# Side-chain replacements in a nanobody designed against a Tox-SHH protein

The target is the Tox-SHH domain-containing protein of *Paenibacillus popilliae*.

Target sequence: MDFTYRRLDEKENKQGNVKGGSFKEVNASKGQNEVGHHIAQNAYNKRNGISRNDGPAVLMSKYDHSMTRTFAGKGKASMRADDALRLNGRQRMAKDVWDVRKHFGRNYNEGLRQAVRYGQQVYKKIK

Starting nanobody, numbered sequentially: QVQLVESGGGLVQAGGSLRLSCAASGFTFRMASIAWYRQAPGKEREWVAAIFTDDGTTRYADSVKGRFTISRDNAKNTVYLQMNSLKPEDTAVYYCNVETMGVDLGTDEYWGQGTQVTVSA

Backbone model:
Amino acid sequence: MDFTYRRLDEKENKQGNVKGGSFKEVNASKGQNEVGHHIAQNAYNKRNGISRNDGPAVLMSKYDHSMTRTFAGKGKASMRADDALRLNGRQRMAKDVWDVRKHFGRNYNEGLRQAVRYGQQVYKKIK
Amino acid sequence: QVQLVESGGGLVQAGGSLRLSCAASGFTFRMASIAWYRQAPGKEREWVAAIFTDDGTTRYADSVKGRFTISRDNAKNTVYLQMNSLKPEDTAVYYCNVETMGVDLGTDEYWGQGTQVTVSA
């Protein structure tokens, strides 16, 4: 856990400030140098009929996003690993949540909680 | 149910070493982080180090990198913090913390009672 990291909610406390949920909602609330981070990753969601905008996501700094297991070129490797384990959507979301926790401690807990609550409904609809 | 018991604290001269232990009981690790925090008098509690049970990943605060090592003994369900090259600034109550994630992706958090570490100049 990085206790020197400035909390995002201190600078994001504004109208429409969504820290986790659908990518559409999160992306609408992002500031400069922020991005919506999909949990599970967008490639998995699309394969299962879930659009980029409807995918569960957490608001994250661009720098932190670049460190995750699913960022850019690492996304293919993590997809293959999760496919080999036959993970479903909820299980992939769990691994991606844990990835965020391993890198950034509690910094994204509020957004993760929001994204998980939304994502449990999304992934209930696919098997 | 979950119980965390820290031990191994004490008084040590600067430059010395101590090993803290956190014995955990009352749960089976699936996805958990076991972490050490510390709180010096008049200061906020700060994170020190963590080990993650799913793959053994370790993380350290910048202030302790290279000096402290977190490790785990699965057979004894115990986590250790080996503290080397101790400085007076390391003086604090050290707390063991466990954070778990359930099948519903909810989290639970547990704290130990703390063990005092005092580093004399």

All structures are modeled, and the effects on binding are computed estimates that no experiment has tested.

## D54N/L105I

The starting design serves as the baseline. Its CDR2 residue Asp54 forms a salt bridge with target Lys102, and its CDR3 residue Leu105 rests against target Met93, Ala94 and Val116. With Asn and Ile in their respective places, the mutant is inferior by the score and is dropped. It cannot be placed reliably on the target. Either the lost charge or the altered side-chain branching could be responsible.

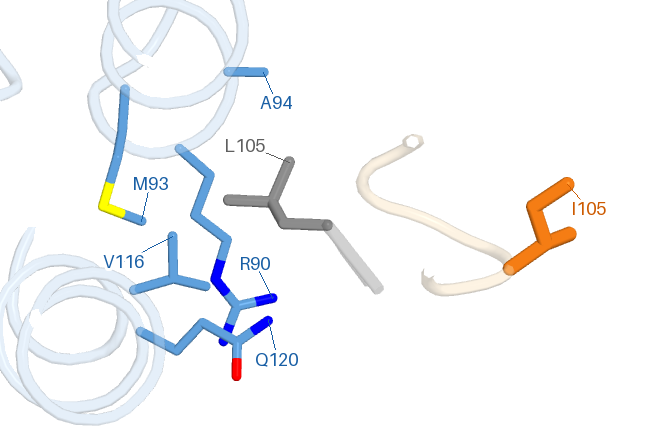
The L105I site near target Met93, Ala94 and Val116, with the mutant laid onto the baseline pose (old side chain gray, new one orange, target residues blue). Dashes in these pictures mark polar contacts in a single prediction; the discussion ignores those that don't recur across predictions.

## A32G/F52Y

Binder Ala32 in CDR1, which grazes target Trp98, becomes Gly. Binder Phe52 in CDR2, which lies against target Trp98, Arg101 and Lys102, becomes Tyr. By the score this pair is inferior, so the baseline stands. The binding orientation is uncertain, and any effect of a more flexible backbone cannot be separated from that of the added hydroxyl.

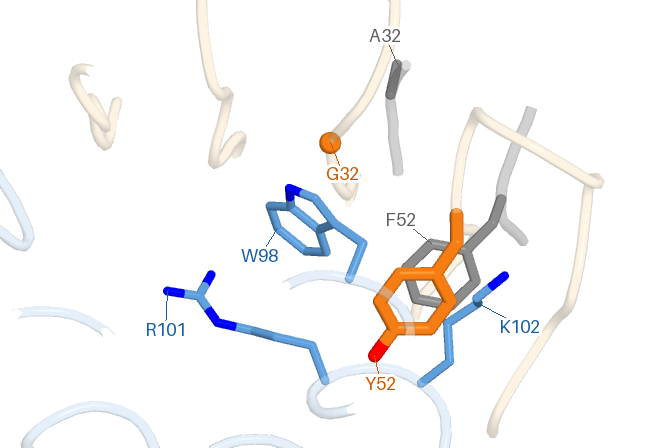
A32G and F52Y with target Trp98, Arg101 and Lys102.

## F52M

A flexible Met replaces the ring of binder Phe52, which meets target Trp98, Arg101 and Lys102. The result is far inferior by the score and is discarded. No dependable pose emerges, but a flat, rigid ring plausibly suits the target's indole and long basic side chains better than a thioether chain does.

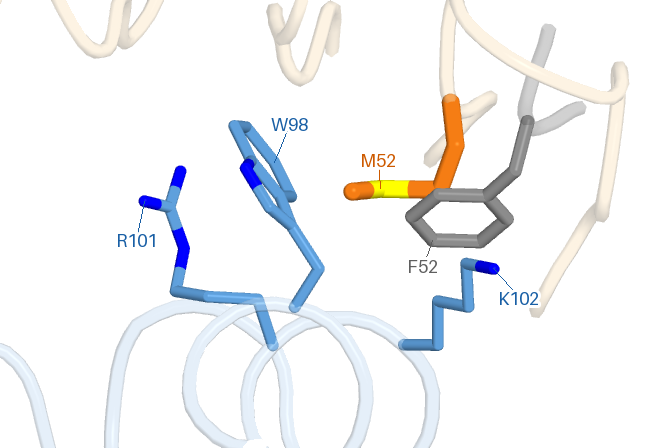
F52M beside target Trp98, Arg101 and Lys102.

## N97W

Binder Asn97, at the base of CDR3, has only marginal contact with target Arg106. Changing it to Trp gives a mutant far inferior by the score, and the starting design remains the baseline. The modeled complex is too uncertain to assign new contacts. One possibility is that the bulky indole disturbs the foot of the loop.

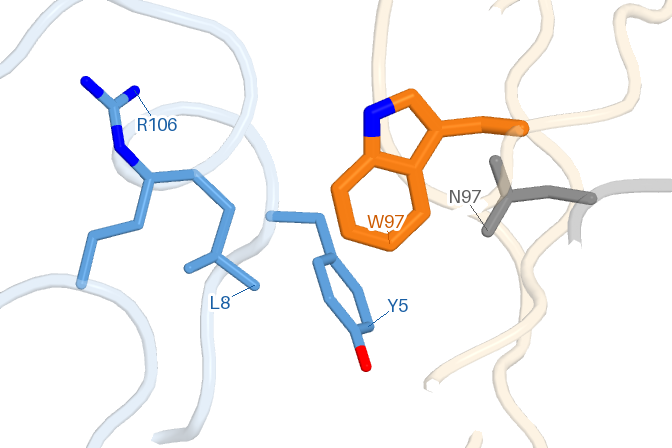
N97W with target Tyr5, Leu8 and Arg106.

## E99W

Binder Glu99 in CDR3, the salt-bridge partner of target Arg101, becomes Trp. This mutant is superior by the score and becomes the baseline.

The indole lies against target Arg101, Gly105 and Arg106. Elsewhere, binder Asp54 gains packing against target Lys102, and binder Leu105 gains a backbone hydrogen bond to target Arg101. Arginine offers a flat guanidinium group and an aliphatic stem as well as a charge, so a broad aromatic face probably makes better use of this patch than a carboxylate.

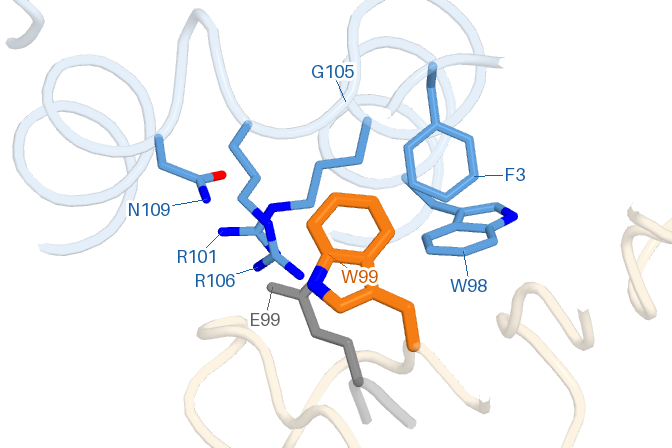
E99W among target Trp98, Arg101, Gly105 and Arg106.

## F52L/D54Y

In the E99W baseline, binder Phe52 contacts target Lys102. Binder Asp54 packs against target Trp98 and Lys102, with a hydrogen bond to the former and a salt bridge to the latter. Introducing Leu52 and Tyr54 makes the design far inferior by the score, and neither is kept. No trustworthy pose results. Loss of the ring at 52, loss of the acid at 54, or both may underlie the decline.

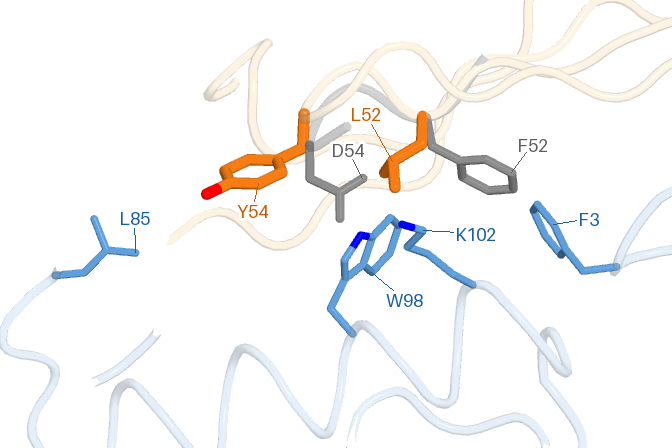
F52L/D54Y laid onto the baseline pose, with target Phe3, Leu85, Trp98 and Lys102.

## D104S

Ser replaces binder Asp104, a CDR3 residue that only brushes target Val116. The mutant proves inferior by the score and is set aside.

The nanobody shifts, and its Ser104 makes backbone hydrogen bonds to target Arg90 and Gln120. Binder Ser33 gains a hydrogen bond to target Arg101, and binder Tyr37 reaches target Arg106. However, binder Trp99 leaves target Gly105 and Arg106 for Val97, and binder Met31 loses target Lys95. The new hydrogen bonds apparently do not compensate for the displaced packing.

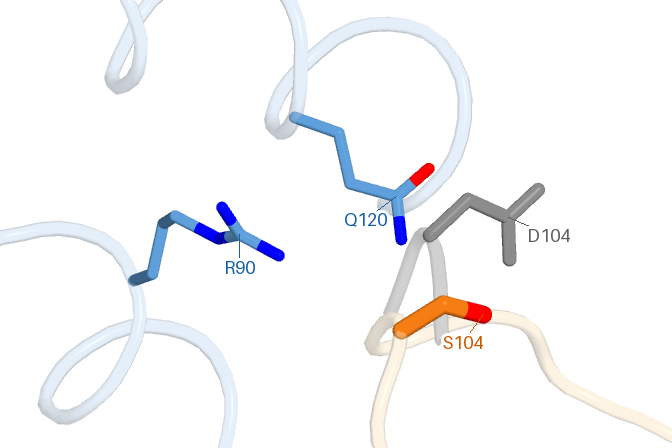
D104S near target Arg90 and Gln120, with the baseline binder laid onto the mutant's pose.

## G106F

Binder Gly106 in CDR3, in slight contact with target Arg101, becomes Phe. The score marks this mutant as far inferior, and Gly stays. The new ring reaches target Arg113, but the pose moves, breaking the backbone hydrogen bond from binder Leu105 to target Arg101 and separating binder Met31 from target Lys95. The loop may need glycine's small size or conformational freedom to sit close to the target helix.

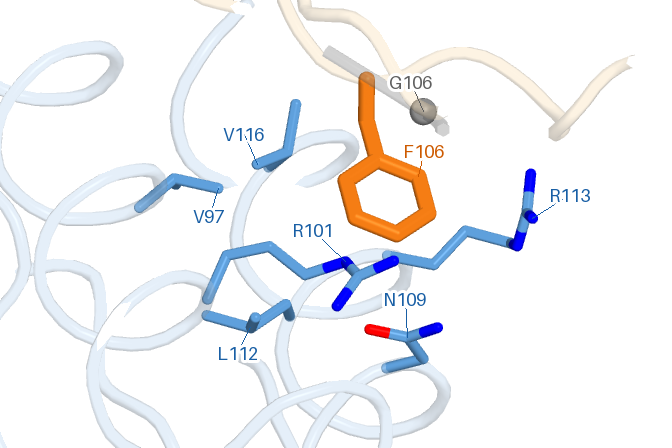
G106F with target Arg101, Leu112, Arg113 and Val116.

## F52Y/D54E

Binder Phe52, next to target Lys102, becomes Tyr, while binder Asp54, which bonds to target Trp98 and Lys102, lengthens to Glu. Together they are far inferior by the score, leaving the baseline unchanged. The model finds no reliable placement. Since both aromatic character and negative charge are preserved, this part of CDR2 seems sensitive to exact geometry.

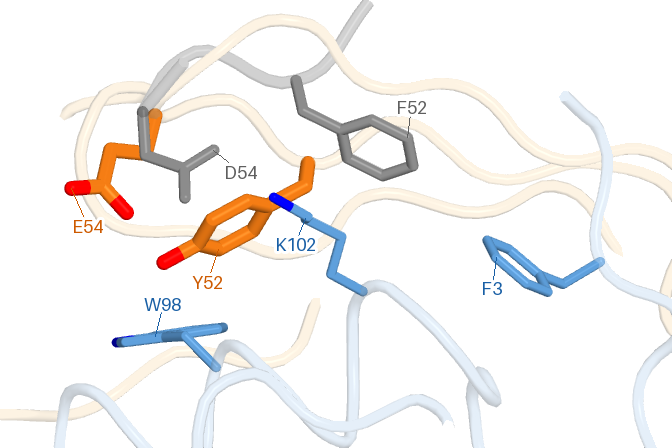
F52Y/D54E beside target Phe3, Trp98 and Lys102.

## M31L/M101L

Two binder methionines become Leu. Met31 in CDR1 contacts target Ala94, Lys95 and Trp98, and Met101 in CDR3 covers target Ala94, Val97 and Trp98. The double mutant is inferior by the score and is not retained.

Of those partners, Leu31 keeps only target Trp98, and Leu101 keeps target Ala94 and Val97. In the shifted pose, binder Trp47 and Arg59 meet target Phe3, and binder Trp99 trades target Gly105 and Arg106 for Trp98. Binder Leu105 also loses its backbone hydrogen bond. Branched Leu may follow the helix surface less well than Met, although neither position is tested alone.

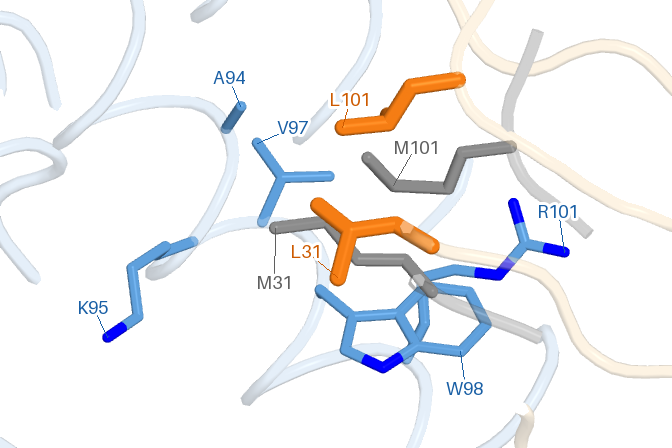
M31L/M101L along target Ala94, Lys95, Val97 and Trp98.

## F52Y

The only change here is a hydroxyl on binder Phe52, the neighbor of target Lys102. This mutant is inferior by the score, so Phe remains.

Tyr52 still contacts that lysine, but the nanobody moves. Binder Thr100 and Asp104 gain backbone hydrogen bonds to target Arg101 and Arg113, respectively. Binder Leu105 picks up target Leu112 while losing Ala94 and its bond to Arg101, and binder Met31 loses target Lys95. The hydroxyl thus appears to favor a poorer overall fit. F52Y/D54E falls further from the same baseline, suggesting that Glu54 carries its own cost, at least alongside Tyr52.

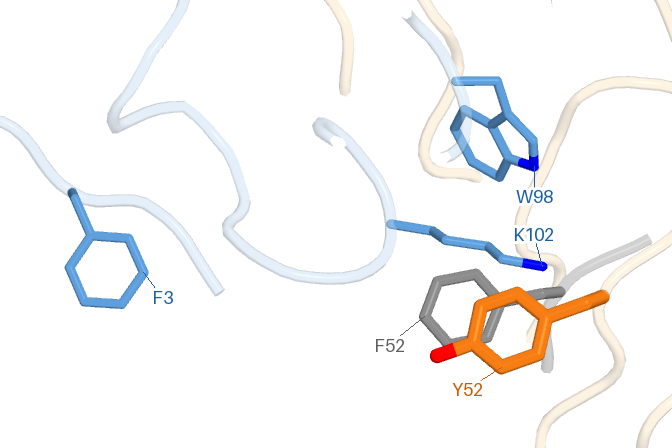
F52Y with target Phe3, Trp98 and Lys102.

## A32S

Binder Ala32, at the edge of contact with target Trp98, becomes Ser. Superior by the score, this mutant makes A32S/E99W the baseline. Ser32 touches that tryptophan just as lightly as Ala does, so the contacts do not explain the gain.

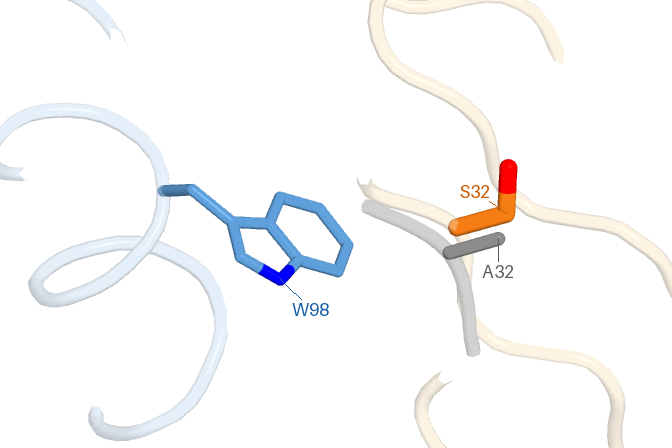
A32S next to target Trp98.

## W99E/T107S

Binder Trp99, which in this baseline contacts target Phe3, Arg101, Gly105 and Arg106, reverts to Glu. Binder Thr107 in CDR3, which leans on target Arg101, becomes Ser. The combination is far inferior by the score and is abandoned.

In an altered pose, Glu99 forms salt bridges with target Arg101 and Arg106, a hydrogen bond with Asn109 and a contact with Trp98. Binder Phe52 gains target Arg101, but Ser107 has no stable partner. Binder Asp54 loses its hydrogen bond to target Trp98 and its packing against Trp98 and Lys102. The added charge pairs seem a poor exchange for these losses.

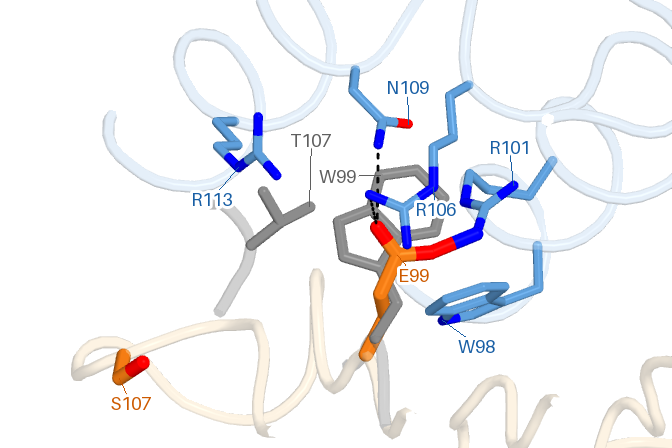
W99E/T107S near target Trp98, Arg101, Arg106 and Asn109, with the baseline binder laid onto the mutant's pose.

## W99E

Binder Trp99 again becomes Glu, removing the indole from target Phe3, Arg101, Gly105 and Arg106, but binder Thr107 is left intact. By the score the single reversion is far inferior, and Trp is kept.

Glu99 merely skims target Tyr5 and Trp98. Binder Asp54 loses its hold on target Trp98, and binder Met101 no longer meets target Arg101. The reversion alone therefore suffices for a large decline, which suggests that Trp99 also helps position neighboring contacts.

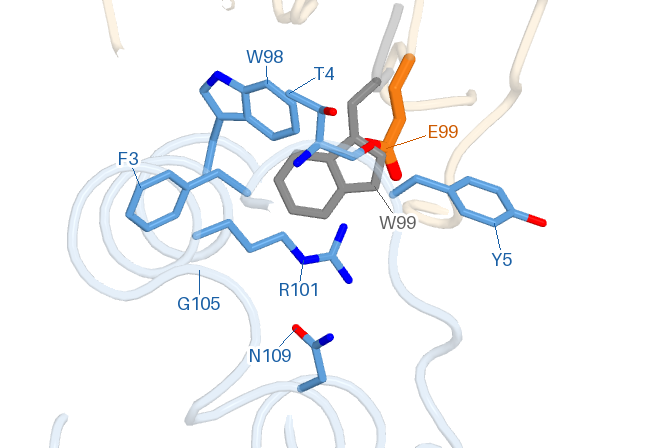
W99E with target Phe3, Tyr5, Trp98, Arg101 and Gly105.

## M31Y/V103P

Binder Met31, now resting on target Trp98, becomes Tyr, and binder Val103, a CDR3 residue without a consistent target contact, becomes Pro. The mutant is superior by the score, and both replacements are carried forward.

Tyr31 maintains the contact with target Trp98, the Pro103 backbone accepts a hydrogen bond from target Arg90, and binder Leu105 gains packing against target Met93. Aromatic packing at 31 or a stiffer loop at 103 could each help, but their contributions are not separated.

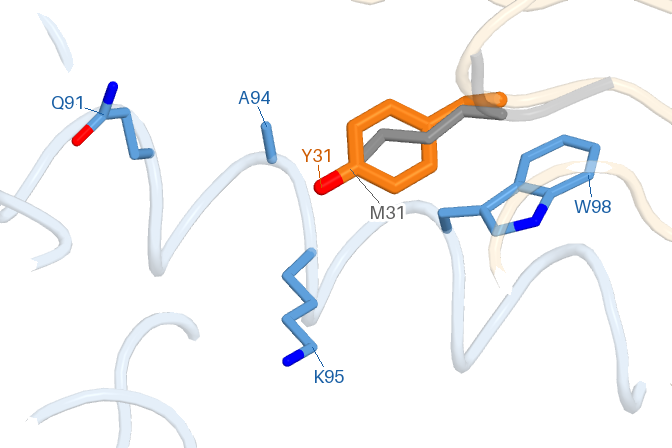
The M31Y site with target Gln91, Ala94, Lys95 and Trp98.

## M31Y/A32S/E99W/V103P

The best design overall combines these replacements. It is far superior to the starting nanobody by the score, and its interface is predicted with moderate confidence.

Final sequence: QVQLVESGGGLVQAGGSLRLSCAASGFTFRYSSIAWYRQAPGKEREWVAAIFTDDGTTRYADSVKGRFTISRDNAKNTVYLQMNSLKPEDTAVYYCNVWTMGPDLGTDEYWGQGTQVTVSA

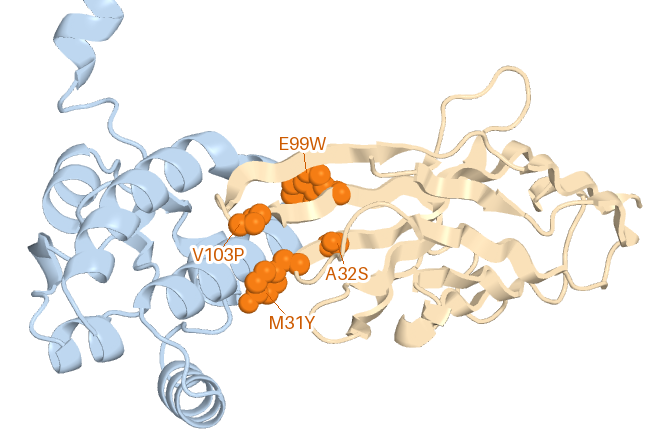
The whole final complex, with the target pale blue, the binder pale orange and the side chains that differ from the start as orange spheres.

## What the predictions favor

The predictions favor a binder that covers the helical surface around target Trp98, Arg101 and Lys102. The clearest preference is for Trp over Glu at binder position 99, even though it faces target Arg101 and Arg106. Acidic side chains fit elsewhere: binder Asp54 and Asp55 pair with target Lys102, and binder Glu109 with target Arg106. Of these, only Asp54 is varied, always with a second replacement and never with a gain. Beside it, position 52 favors Phe over Tyr or Met.

In the modeled complex, hydrophobic binder Met101 and Leu105 together cover target Met93, Ala94, Val97 and Val116, while binder Thr107 rests on target Arg101. Binder Tyr31 and Pro103 are favored as a pair, and Ser32 is favored without an evident structural reason.

The predictions argue against bulky aromatics at binder positions 97 and 106, against Ser at 104, and against Leu at both 31 and 101. They also discourage adding hydrogen bonds or salt bridges at the expense of the pose that seats binder Asp54, Trp99 and Leu105 together.